The target is a gamma-butyrobetaine hydroxylase-like N-terminal domain-containing protein from a Rickettsiales bacterium.

Target sequence, possibly a single domain: MKTPIPKRIKLVKDKDKVLFEYDNGNYLVLSSTYLRFKSPSAENKFNKNKDESFFSKVKLVKIEKVGNYAIKLVFDDNHSTGIYSWAYITQIGQEYQKTLNP

Starting nanobody, numbered sequentially along the chain: QVQLQESGGGLVQAGGSLRLSCAASGRTLRSMTMGWFRQAPGKEREFVAAVLWAQDFTYYADSVKGRFTISRDNAKNTVFLQMNSLKPEDTAVYYCAGNDILIISTRSEKWDYWGKGTQVTVSS

Predicted structure:
Amino acid sequence: MKTPIPKRIKLVKDKDKVLFEYDNGNYLVLSSTYLRFKSPSAENKFNKNKDESFFSKVKLVKIEKVGNYAIKLVFDDNHSTGIYSWAYITQIGQEYQKTLNP
Amino acid sequence: QVQLQESGGGLVQAGGSLRLSCAASGRTLRSMTMGWFRQAPGKEREFVAAVLWAQDFTYYADSVKGRFTISRDNAKNTVFLQMNSLKPEDTAVYYCAGNDILIISTRSEKWDYWGKGTQVTVSS
Repeated sequence: MKTPIPKRIKLVKDKDKVLFEYDNGNYLVLSSTYLRFKSPSAENKFNKNKDESFFSKVKLVKIEKVGNYAIKLVFDDNHSTGIYSWAYITQIGQEYQKTLNP
Repeated sequence: QVQLQESGGGLVQAGGSLRLSCAASGRTLRSMTMGWFRQAPGKEREFVAAVLWAQDFTYYADSVKGRFTISRDNAKNTVFLQMNSLKPEDTAVYYCAGNDILIISTRSEKWDYWGKGTQVTVSS
């Protein structure tokens, strides 16, 4: 089964969410706070004791495409080193669902 | 499980307004996506609008954008569809729908829970 690839990625007007549109008619929405918390950068890998609320005021500045397989998210706290592959976006979306459905 | 009950349908003249309600009961709704579909005679069920509870995010079909507003009352586990500037082509049975995943889908087969529908008829 192939990892779904977004056909469109949009920074929402208030810059606090990213909308991922897929060919199958599905739309995944992830908050800037959650995306920042889940950033796959080396910095975030060493910060296992932080929680999502630490980033509660963080918004997105821009979204940059990385090849055909990922995006880079630039945040207003000067964090820009996270590369989010399509598979990783799917994974953290599923993880987010589990946090709301204990 | 989750039970959905629509109300507020009826007959209205073109240009008029109606407000549909969908009361949800059952398990915890914080993790649900809620939405509205409609089915006109002889047509397939089509997506109208959805809200993600946890993200407070709304999404609309192009055909209703600017005229319809989806909203919610978390204390009453109720989702609303305010329909303004109604047109005869809005005539349909309107269905409340829900699912347990935080993905908005325009495909009706991706939704797990359905109400029985409420008729909206817009006369010219």

Every structure and outcome here is a model prediction, and experiments might show something different.

## Trial 1: Gln55 and Asp100

We begin with two substitutions in the binder, Gln55 to Leu in CDR2 and Asp100 to Glu in CDR3. The starting design cannot be placed reliably on the target, so we can't say what either old residue touches.

The variant ranks higher and becomes the template, the running best on which we build. Leu55 lies against the target's Val29 and Tyr96, and the backbone of Glu100 hydrogen-bonds to the target's Asn101. Leucine plausibly suits that hydrophobic patch better than a polar amide does, though either substitution could contribute.

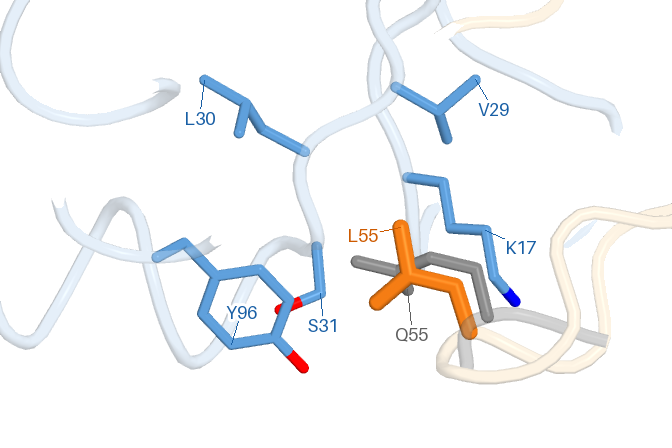
Gln55 to Leu near the target's Lys17, Val29, Leu30, Ser31 and Tyr96, with the old side chain gray, the new one orange and target residues blue. Only one of the repeated predictions is pictured each time, with dashes for its possible hydrogen bonds; some don't hold up in repeat predictions, and the text doesn't count them.

## Trial 2: Leu55 and Phe57

Staying in CDR2, we change Leu55 to Tyr and Phe57 to Asp. Leu55 rests on the target's Val29 and Tyr96, while Phe57 covers its Val12, Lys17, Leu19 and Val29.

Predicted affinity decreases sharply, and the template stays. The binder no longer finds a convincing position. Aspartate would put a charge on a largely hydrophobic surface, and tyrosine may be too bulky at 55, but we can't separate the two.

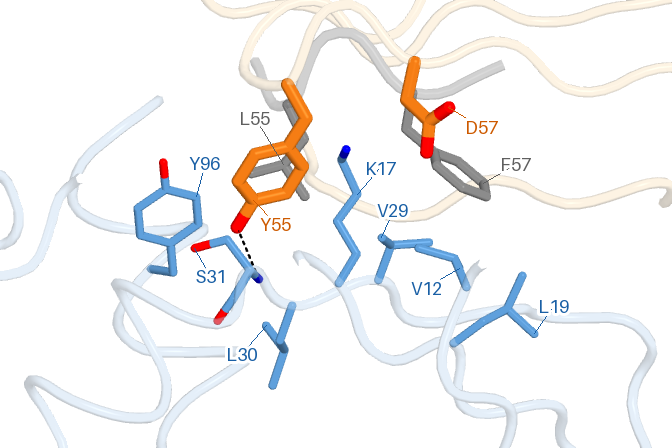
Leu55 to Tyr and Phe57 to Asp, with the target's Val12, Lys17, Leu19, Val29 and Tyr96.

## Trial 3: Ser31 and Leu102

Next come Ser31 to Asp in CDR1 and Leu102 to Phe in CDR3. The serine hydrogen-bonds to the target's Asn101. The leucine leans on Gln97 and Leu100 of the target's helix, and its backbone hydrogen-bonds to Gln97.

This pair comes out far behind in the prediction and is dropped. With no dependable binding arrangement, we can only speculate: a rigid ring may not fit beside the helix, or the new charge may be unwelcome.

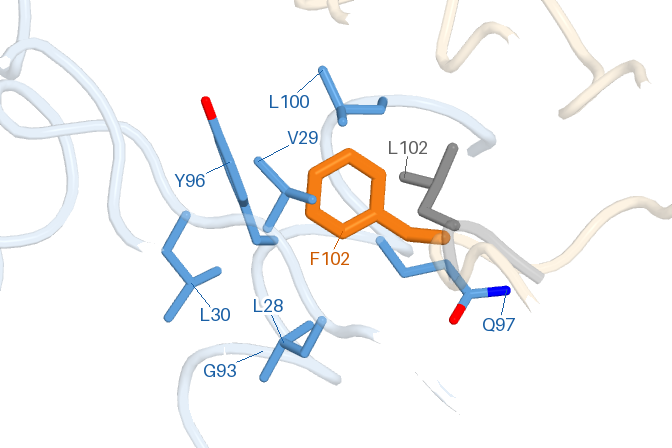
Leu102 to Phe among the target's Leu28, Gly93, Tyr96, Gln97 and Leu100.

## Trial 4: Ala54 and Ile103

Now we try Ala54 to Gly in CDR2 and Ile103 to Leu in CDR3. The alanine touches the target's Leu100, and the isoleucine sits against its Asn26.

The design ranks lower, so we keep the template. Its placement is again uncertain. Glycine removes a methyl group and loosens the loop, while leucine moves a branch point away from the backbone. Either might unsettle the fit.

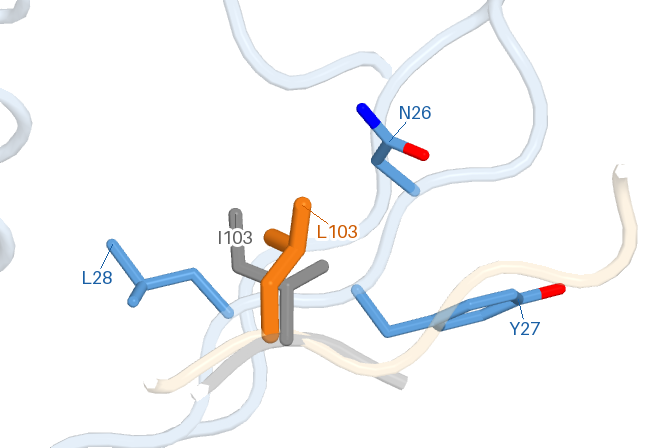
Ile103 to Leu beside the target's Asn26, Tyr27 and Leu28.

## Trial 5: Leu55 and Ile101

Here the substitutions are Leu55 to Met and, in CDR3, Ile101 to Thr. Leu55 meets the target's Val29 and Tyr96, whereas Ile101 only grazes its Gln97.

Predicted affinity is essentially unchanged, and the template stands. Met55 keeps those partners, reaches the target's Leu30 and Ser31, and hydrogen-bonds through its backbone to Lys17. Thr101 remains marginal, and the binder's Ile103 picks up the target's Leu28. Methionine seems an acceptable hydrophobic stand-in, but extra contacts don't automatically improve a design.

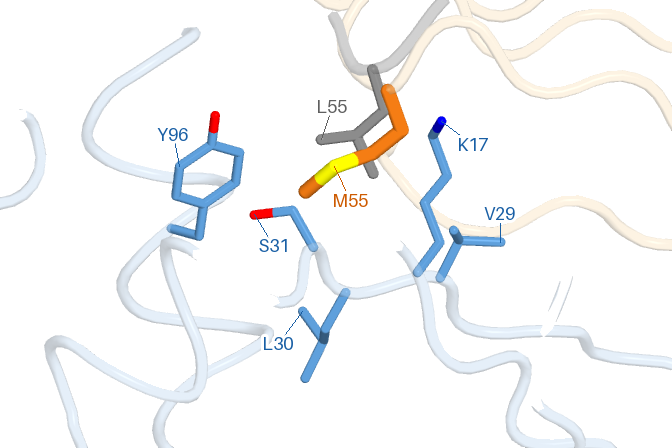
Leu55 to Met with the target's Lys17, Val29, Leu30, Ser31 and Tyr96.

## Trial 6: Ile101 and Leu102

Take two CDR3 neighbours, Ile101 to Ser and Leu102 to Ile. Ile101 hardly reaches the target's Gln97. Leu102 contacts the target's Gln97 and Leu100, with a backbone hydrogen bond to Gln97.

Predicted affinity increases greatly, and this is our new template. Ile102 keeps the hydrogen bond and nestles against the target's Leu28, Tyr96 and Gln97, bridging strand and helix. The binder's Ile103 also reaches Leu28, although its Leu52 leaves the target's Val29 and its Glu100 loses the bond to Asn101. Since Ser101 still makes little contact, isoleucine's shape is the likelier explanation, but this trial doesn't isolate it.

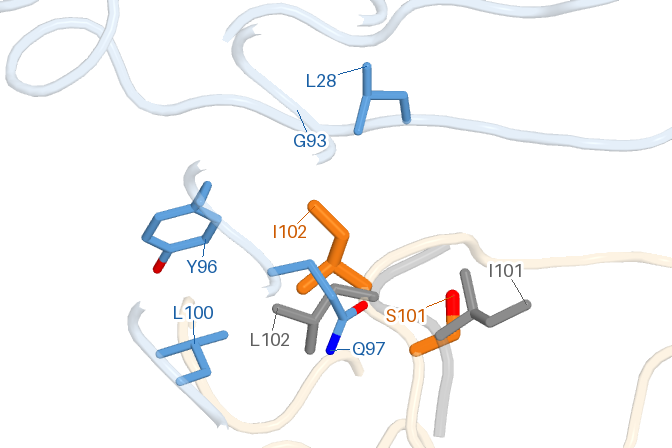
Leu102 to Ile and Ile101 to Ser, near the target's Leu28, Tyr96, Gln97 and Leu100.

## Trial 7: Ala54 and Thr106

We pair Ala54 to Gly with Thr106 to Ala in CDR3. Ala54 touches the target's Leu100. Thr106 hydrogen-bonds to the backbone of the target's Gly25 through both its own backbone and its hydroxyl.

The result ranks much lower and is set aside. Ala106 keeps only the backbone bond, Gly54 just brushes the target's Tyr96, and the binder's Ser31 slips off Leu100. Contacts gained elsewhere don't compensate. Losing the hydroxyl is a plausible cost, but glycine at 54 has now appeared in two lower-ranked variants.

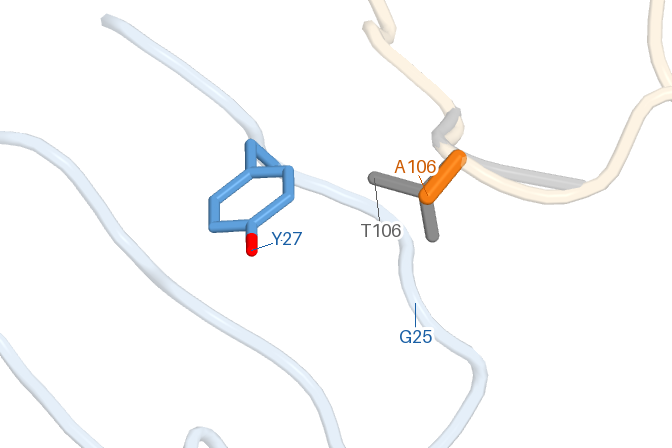
Thr106 to Ala beside the target's Gly25 and Tyr27.

## Trial 8: Ala54 and Ile102

This time it is Ala54 to Leu and Ile102 to Leu. The alanine meets the target's Leu100, and the isoleucine spans its Leu28, Tyr96 and Gln97.

In the prediction, the variant falls far behind the template, which we retain. Leu54 finds no new partner. Leu102 keeps its backbone bond but trades the target's Leu28 for Leu100, leaving it against the helix alone. That supports the idea that reaching the strand matters, although crowding at 54 could also hurt.

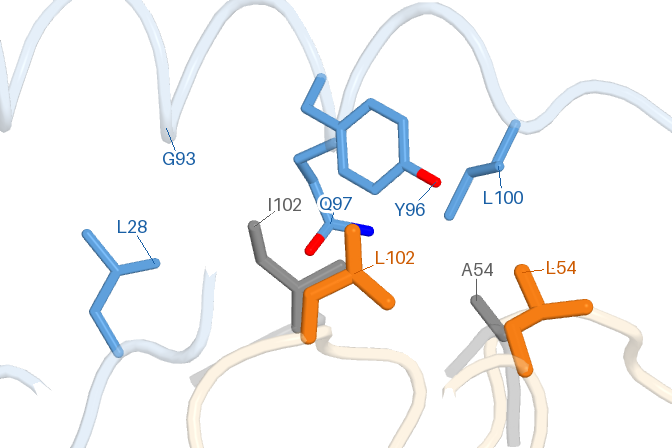
Ile102 to Leu and Ala54 to Leu, with the target's Leu28, Tyr96, Gln97 and Leu100.

## Trial 9: Ile102 and Ile104

Within CDR3, we change Ile102 to Thr and Ile104 to Met. Ile102 bridges the target's Leu28 and helix, while Ile104 pairs backbone to backbone with its Tyr27.

Predicted affinity decreases steeply, so neither is kept. Met104 preserves the pairing and adds side-chain contact with Tyr27. Thr102, though, makes only glancing contacts and loses the bond to Gln97. The binder's Ile103 leaves Leu28, and its Lys65 approaches the target's like-charged Lys10. Threonine branches like isoleucine but is probably too small and polar here.

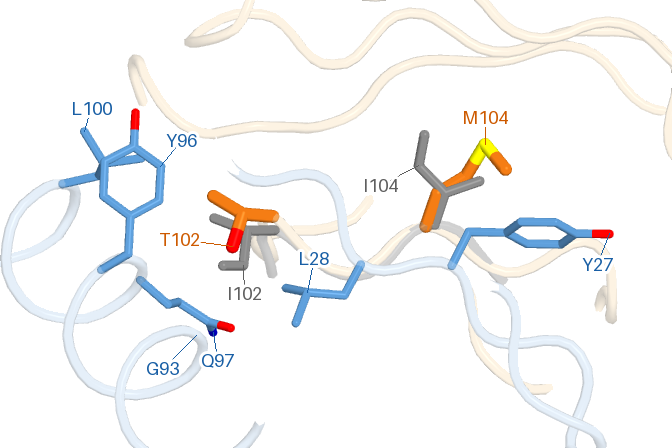
Ile102 to Thr and Ile104 to Met, with the target's Tyr27, Leu28, Tyr96 and Gln97.

## Trial 10: Ser31 and Leu55

Consider Ser31 to Asn with Leu55 to Val. The binder's serine touches the target's Leu100 and hydrogen-bonds to its Asn101, and Leu55 rests on its Val29.

This one ranks lower, leaving the template in place. Asn31 bonds to the backbone of the target's Leu100 instead of to Asn101. Val55 contacts the target's Lys17, Val29 and Tyr96, and its backbone bonds to Lys17. On paper the interface looks richer, so the contacts don't explain the decline.

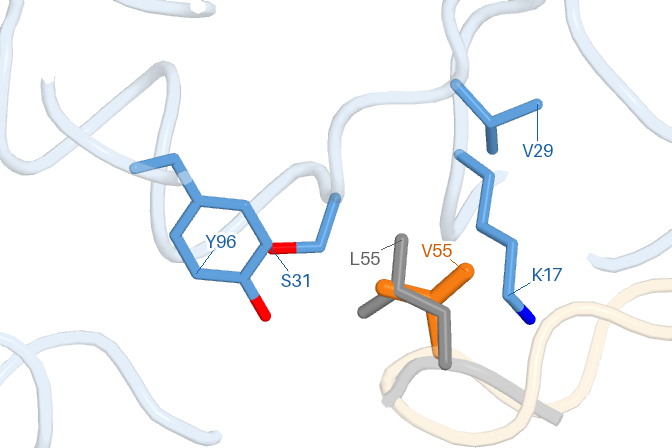
Leu55 to Val near the target's Lys17, Val29, Ser31 and Tyr96.

## Trial 11: Leu55 and Glu100

Now we make Leu55 to Gln, restoring the starting residue, and Glu100 to Asn. The leucine lies on the target's Val29, and the glutamate scarcely meets its Gln97.

The pair comes out behind in the prediction and is not adopted. Gln55 touches the target's Tyr96 but gives up Val29, and the binder's Ile102 loses Tyr96. The binder's Asn100 backbone and Ser101 both gain hydrogen bonds to Gln97, yet these don't rescue it. As in the first trial, a hydrophobic side chain at 55 appears preferable, though position 100 again changes alongside it.

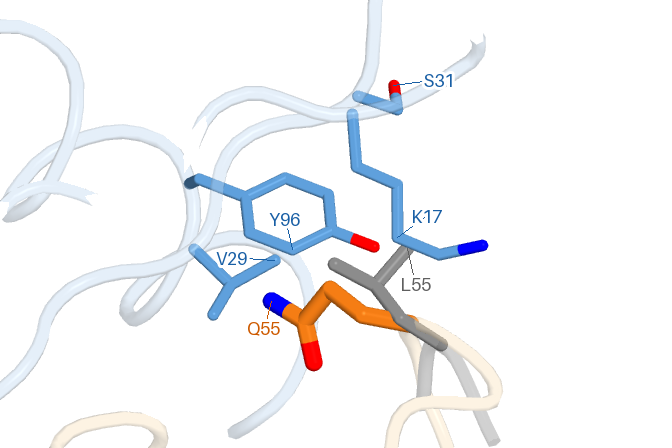
Leu55 to Gln with the target's Lys17, Val29, Ser31 and Tyr96.

## Trial 12: Leu29 and Met32

Turning to the binder's CDR1, we try Leu29 to Ser and Met32 to Leu. Neither old residue has any lasting contact with the target.

Predicted affinity increases, and both substitutions enter the template. Ser29 stays out of contact, but Leu32 settles against Gln97, Leu100 and Asn101 at the end of the target's helix. The binder's Leu55 adds the target's Lys17 and Leu30, and Ser101 hydrogen-bonds to Gln97. Meanwhile, the binder's Ser31 lets go of Leu100, and Ile102 of Tyr96. Leucine, less flexible than methionine, may give steadier packing, though Ser29 could help indirectly by reshaping the loop.

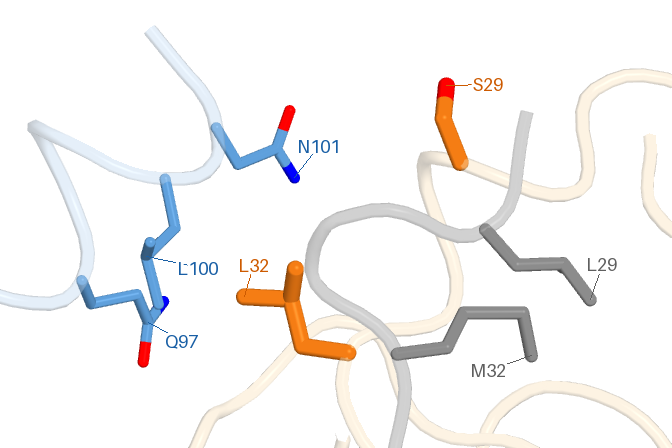
Met32 to Leu and Leu29 to Ser, with the target's Gln97, Leu100 and Asn101.

## Trial 13: Phe57 and Tyr59

In CDR2, we test Phe57 to Tyr and Tyr59 to His. Phe57 covers the target's Lys17, Leu19 and Val29. Tyr59 lies against the target's Leu19 and Tyr27 and hydrogen-bonds to Tyr27.

The ranking hardly moves, and the template remains. Tyr57 holds on to Leu19 and Val29, while His59 touches only Tyr27, without the hydrogen bond. That bond looks dispensable, at least while both positions keep their rings.

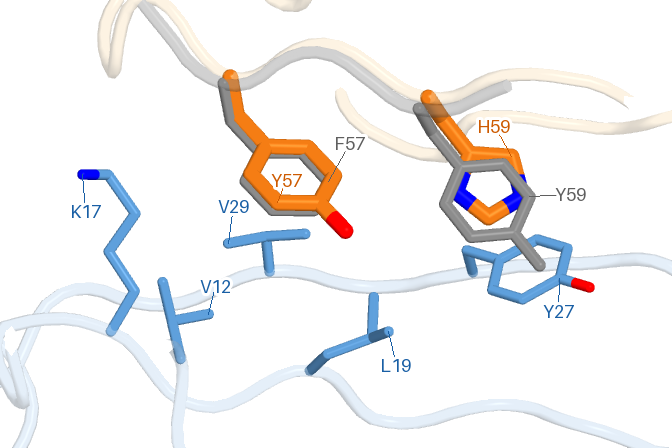
Phe57 to Tyr and Tyr59 to His, near the target's Lys17, Leu19, Tyr27 and Val29.

## Trial 14: Phe57 and Ser105

Here we combine Phe57 to Leu with Ser105 to Leu in CDR3. The phenylalanine spreads over the target's Lys17, Leu19 and Val29, and the serine hydrogen-bonds to its Asn26.

The variant ranks far lower and is discarded. It has no trustworthy position on the target. Leucine may fail to replace a broad, flat ring at 57, and at 105 it adds bulk and cannot make the hydroxyl's bond. Either could be responsible.

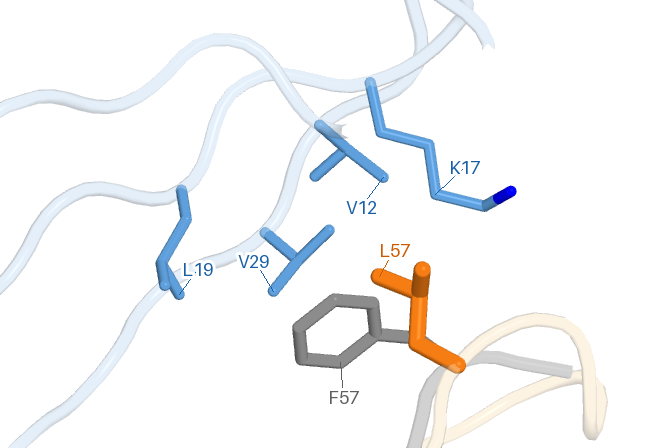
Phe57 to Leu, with the variant overlaid on the template's pose beside the target's Val12, Lys17, Leu19 and Val29.

## Trial 15: Phe57 and Ser101

We revisit Phe57 to Tyr, now with Ser101 to Thr. Phe57 contacts the target's Lys17, Leu19 and Val29, and Ser101 hydrogen-bonds to its Gln97.

The prediction puts the two designs about level, so we stay with the template. Both new residues keep their predecessors' contacts, though the binder's Tyr59 loses the target's Leu19. Preserving the ring at 57 and the hydroxyl at 101 seems sufficient.

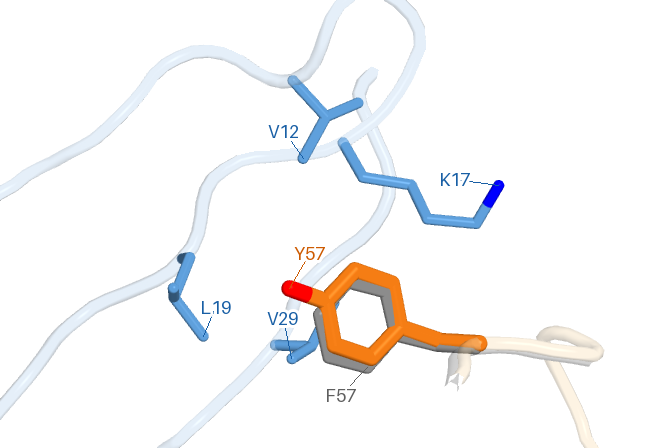
Phe57 to Tyr against the target's Val12, Lys17, Leu19 and Val29.

## Trial 16: Ile102 and Ile103

The substitutions here are Ile102 to Thr and Ile103 to Met. Ile102 touches the target's Leu28 and Gln97, bonding to Gln97 through its backbone. Ile103 lies against the target's Asn26 and Leu28.

A large decrease in predicted affinity follows, and the template is unchanged. Met103 adds the target's Tyr27, but Thr102 touches only the helix, losing Leu28 and the backbone bond. The binder's Leu32 also leaves the target's Leu100 and Asn101. Threonine at 102 is again the main suspect, though it is never tested alone.

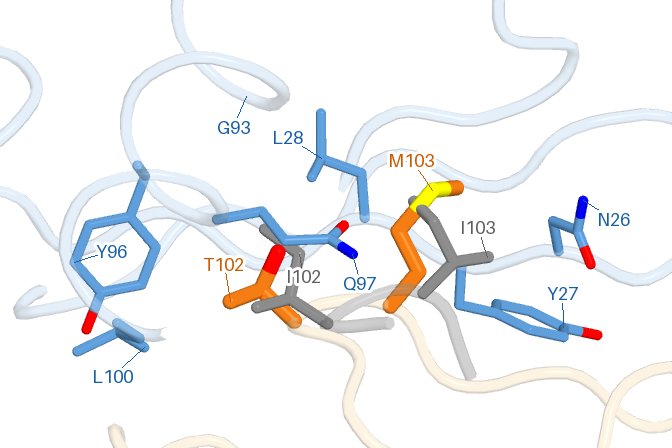
Ile102 to Thr and Ile103 to Met, with the target's Asn26, Tyr27, Leu28, Tyr96 and Gln97.

## Trial 17: Ile103 and Arg107

In CDR3, we change Ile103 to Pro and Arg107 to Lys. The isoleucine contacts the target's Asn26 and Leu28, while the arginine only skims its Asn24.

This design comes out far behind in the prediction and is not carried forward. Pro103 trades Asn26 for the target's Gln97, and Lys107 meets its Asn24 and Gly25. The binder's Leu32 again loses the target's Leu100 and Asn101. Proline restricts the backbone and may distort the stretch that runs along the target's strand, although lysine's share is unknown.

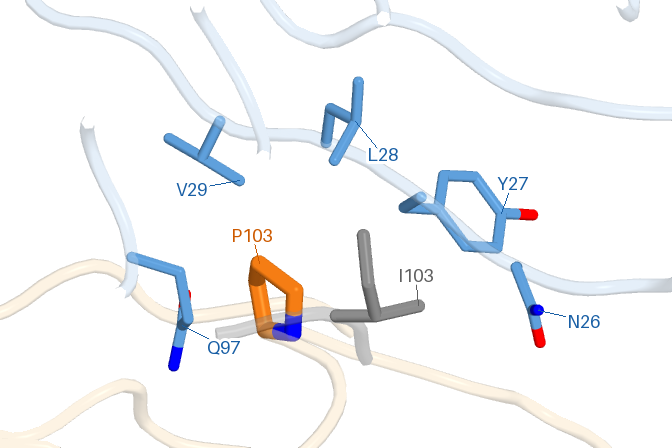
Ile103 to Pro near the target's Asn26, Tyr27, Leu28, Val29 and Gln97.

## The resulting design

The best design overall is the template from trial 12. It ranks far higher than the start, and its interface is predicted with confidence. It carries Leu29 to Ser, Met32 to Leu, Gln55 to Leu, Asp100 to Glu, Ile101 to Ser and Leu102 to Ile.

Final sequence: QVQLQESGGGLVQAGGSLRLSCAASGRTSRSLTMGWFRQAPGKEREFVAAVLWALDFTYYADSVKGRFTISRDNAKNTVFLQMNSLKPEDTAVYYCAGNESIIISTRSEKWDYWGKGTQVTVSS

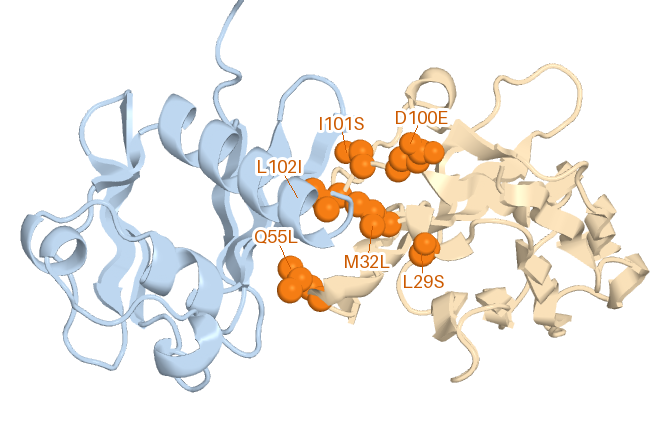
The final complex, with the target pale blue, the binder pale orange and side chains that differ from the start as orange spheres.

So what does this target want? The predictions favor a CDR3 that runs along its strand from Gly25 to Leu28. The binder's Ile102 bridges the target's Leu28 and Gln97, with Ile103 alongside. The backbone of Ile104 pairs with the target's Tyr27, and the hydroxyls of Ser105 and Thr106 bond to its Asn26 and Gly25.

In CDR2, they favor a hydrophobic leucine or methionine at 55 and an aromatic phenylalanine or tyrosine at 57, both over the target's Val29. Position 59 accepts tyrosine or histidine beside the target's Tyr27. Against the target's helix, they favor leucine at binder position 32, a small alanine at 54, and serine or threonine at 101.

As for what to avoid, the predictions disfavor replacing the binder's Ile102, Ile103 or Ala54, losing the ring at 57, putting a polar residue at 55, and removing the hydroxyls at 105 or 106. Because the substitutions all come in pairs, each of these preferences remains an inference.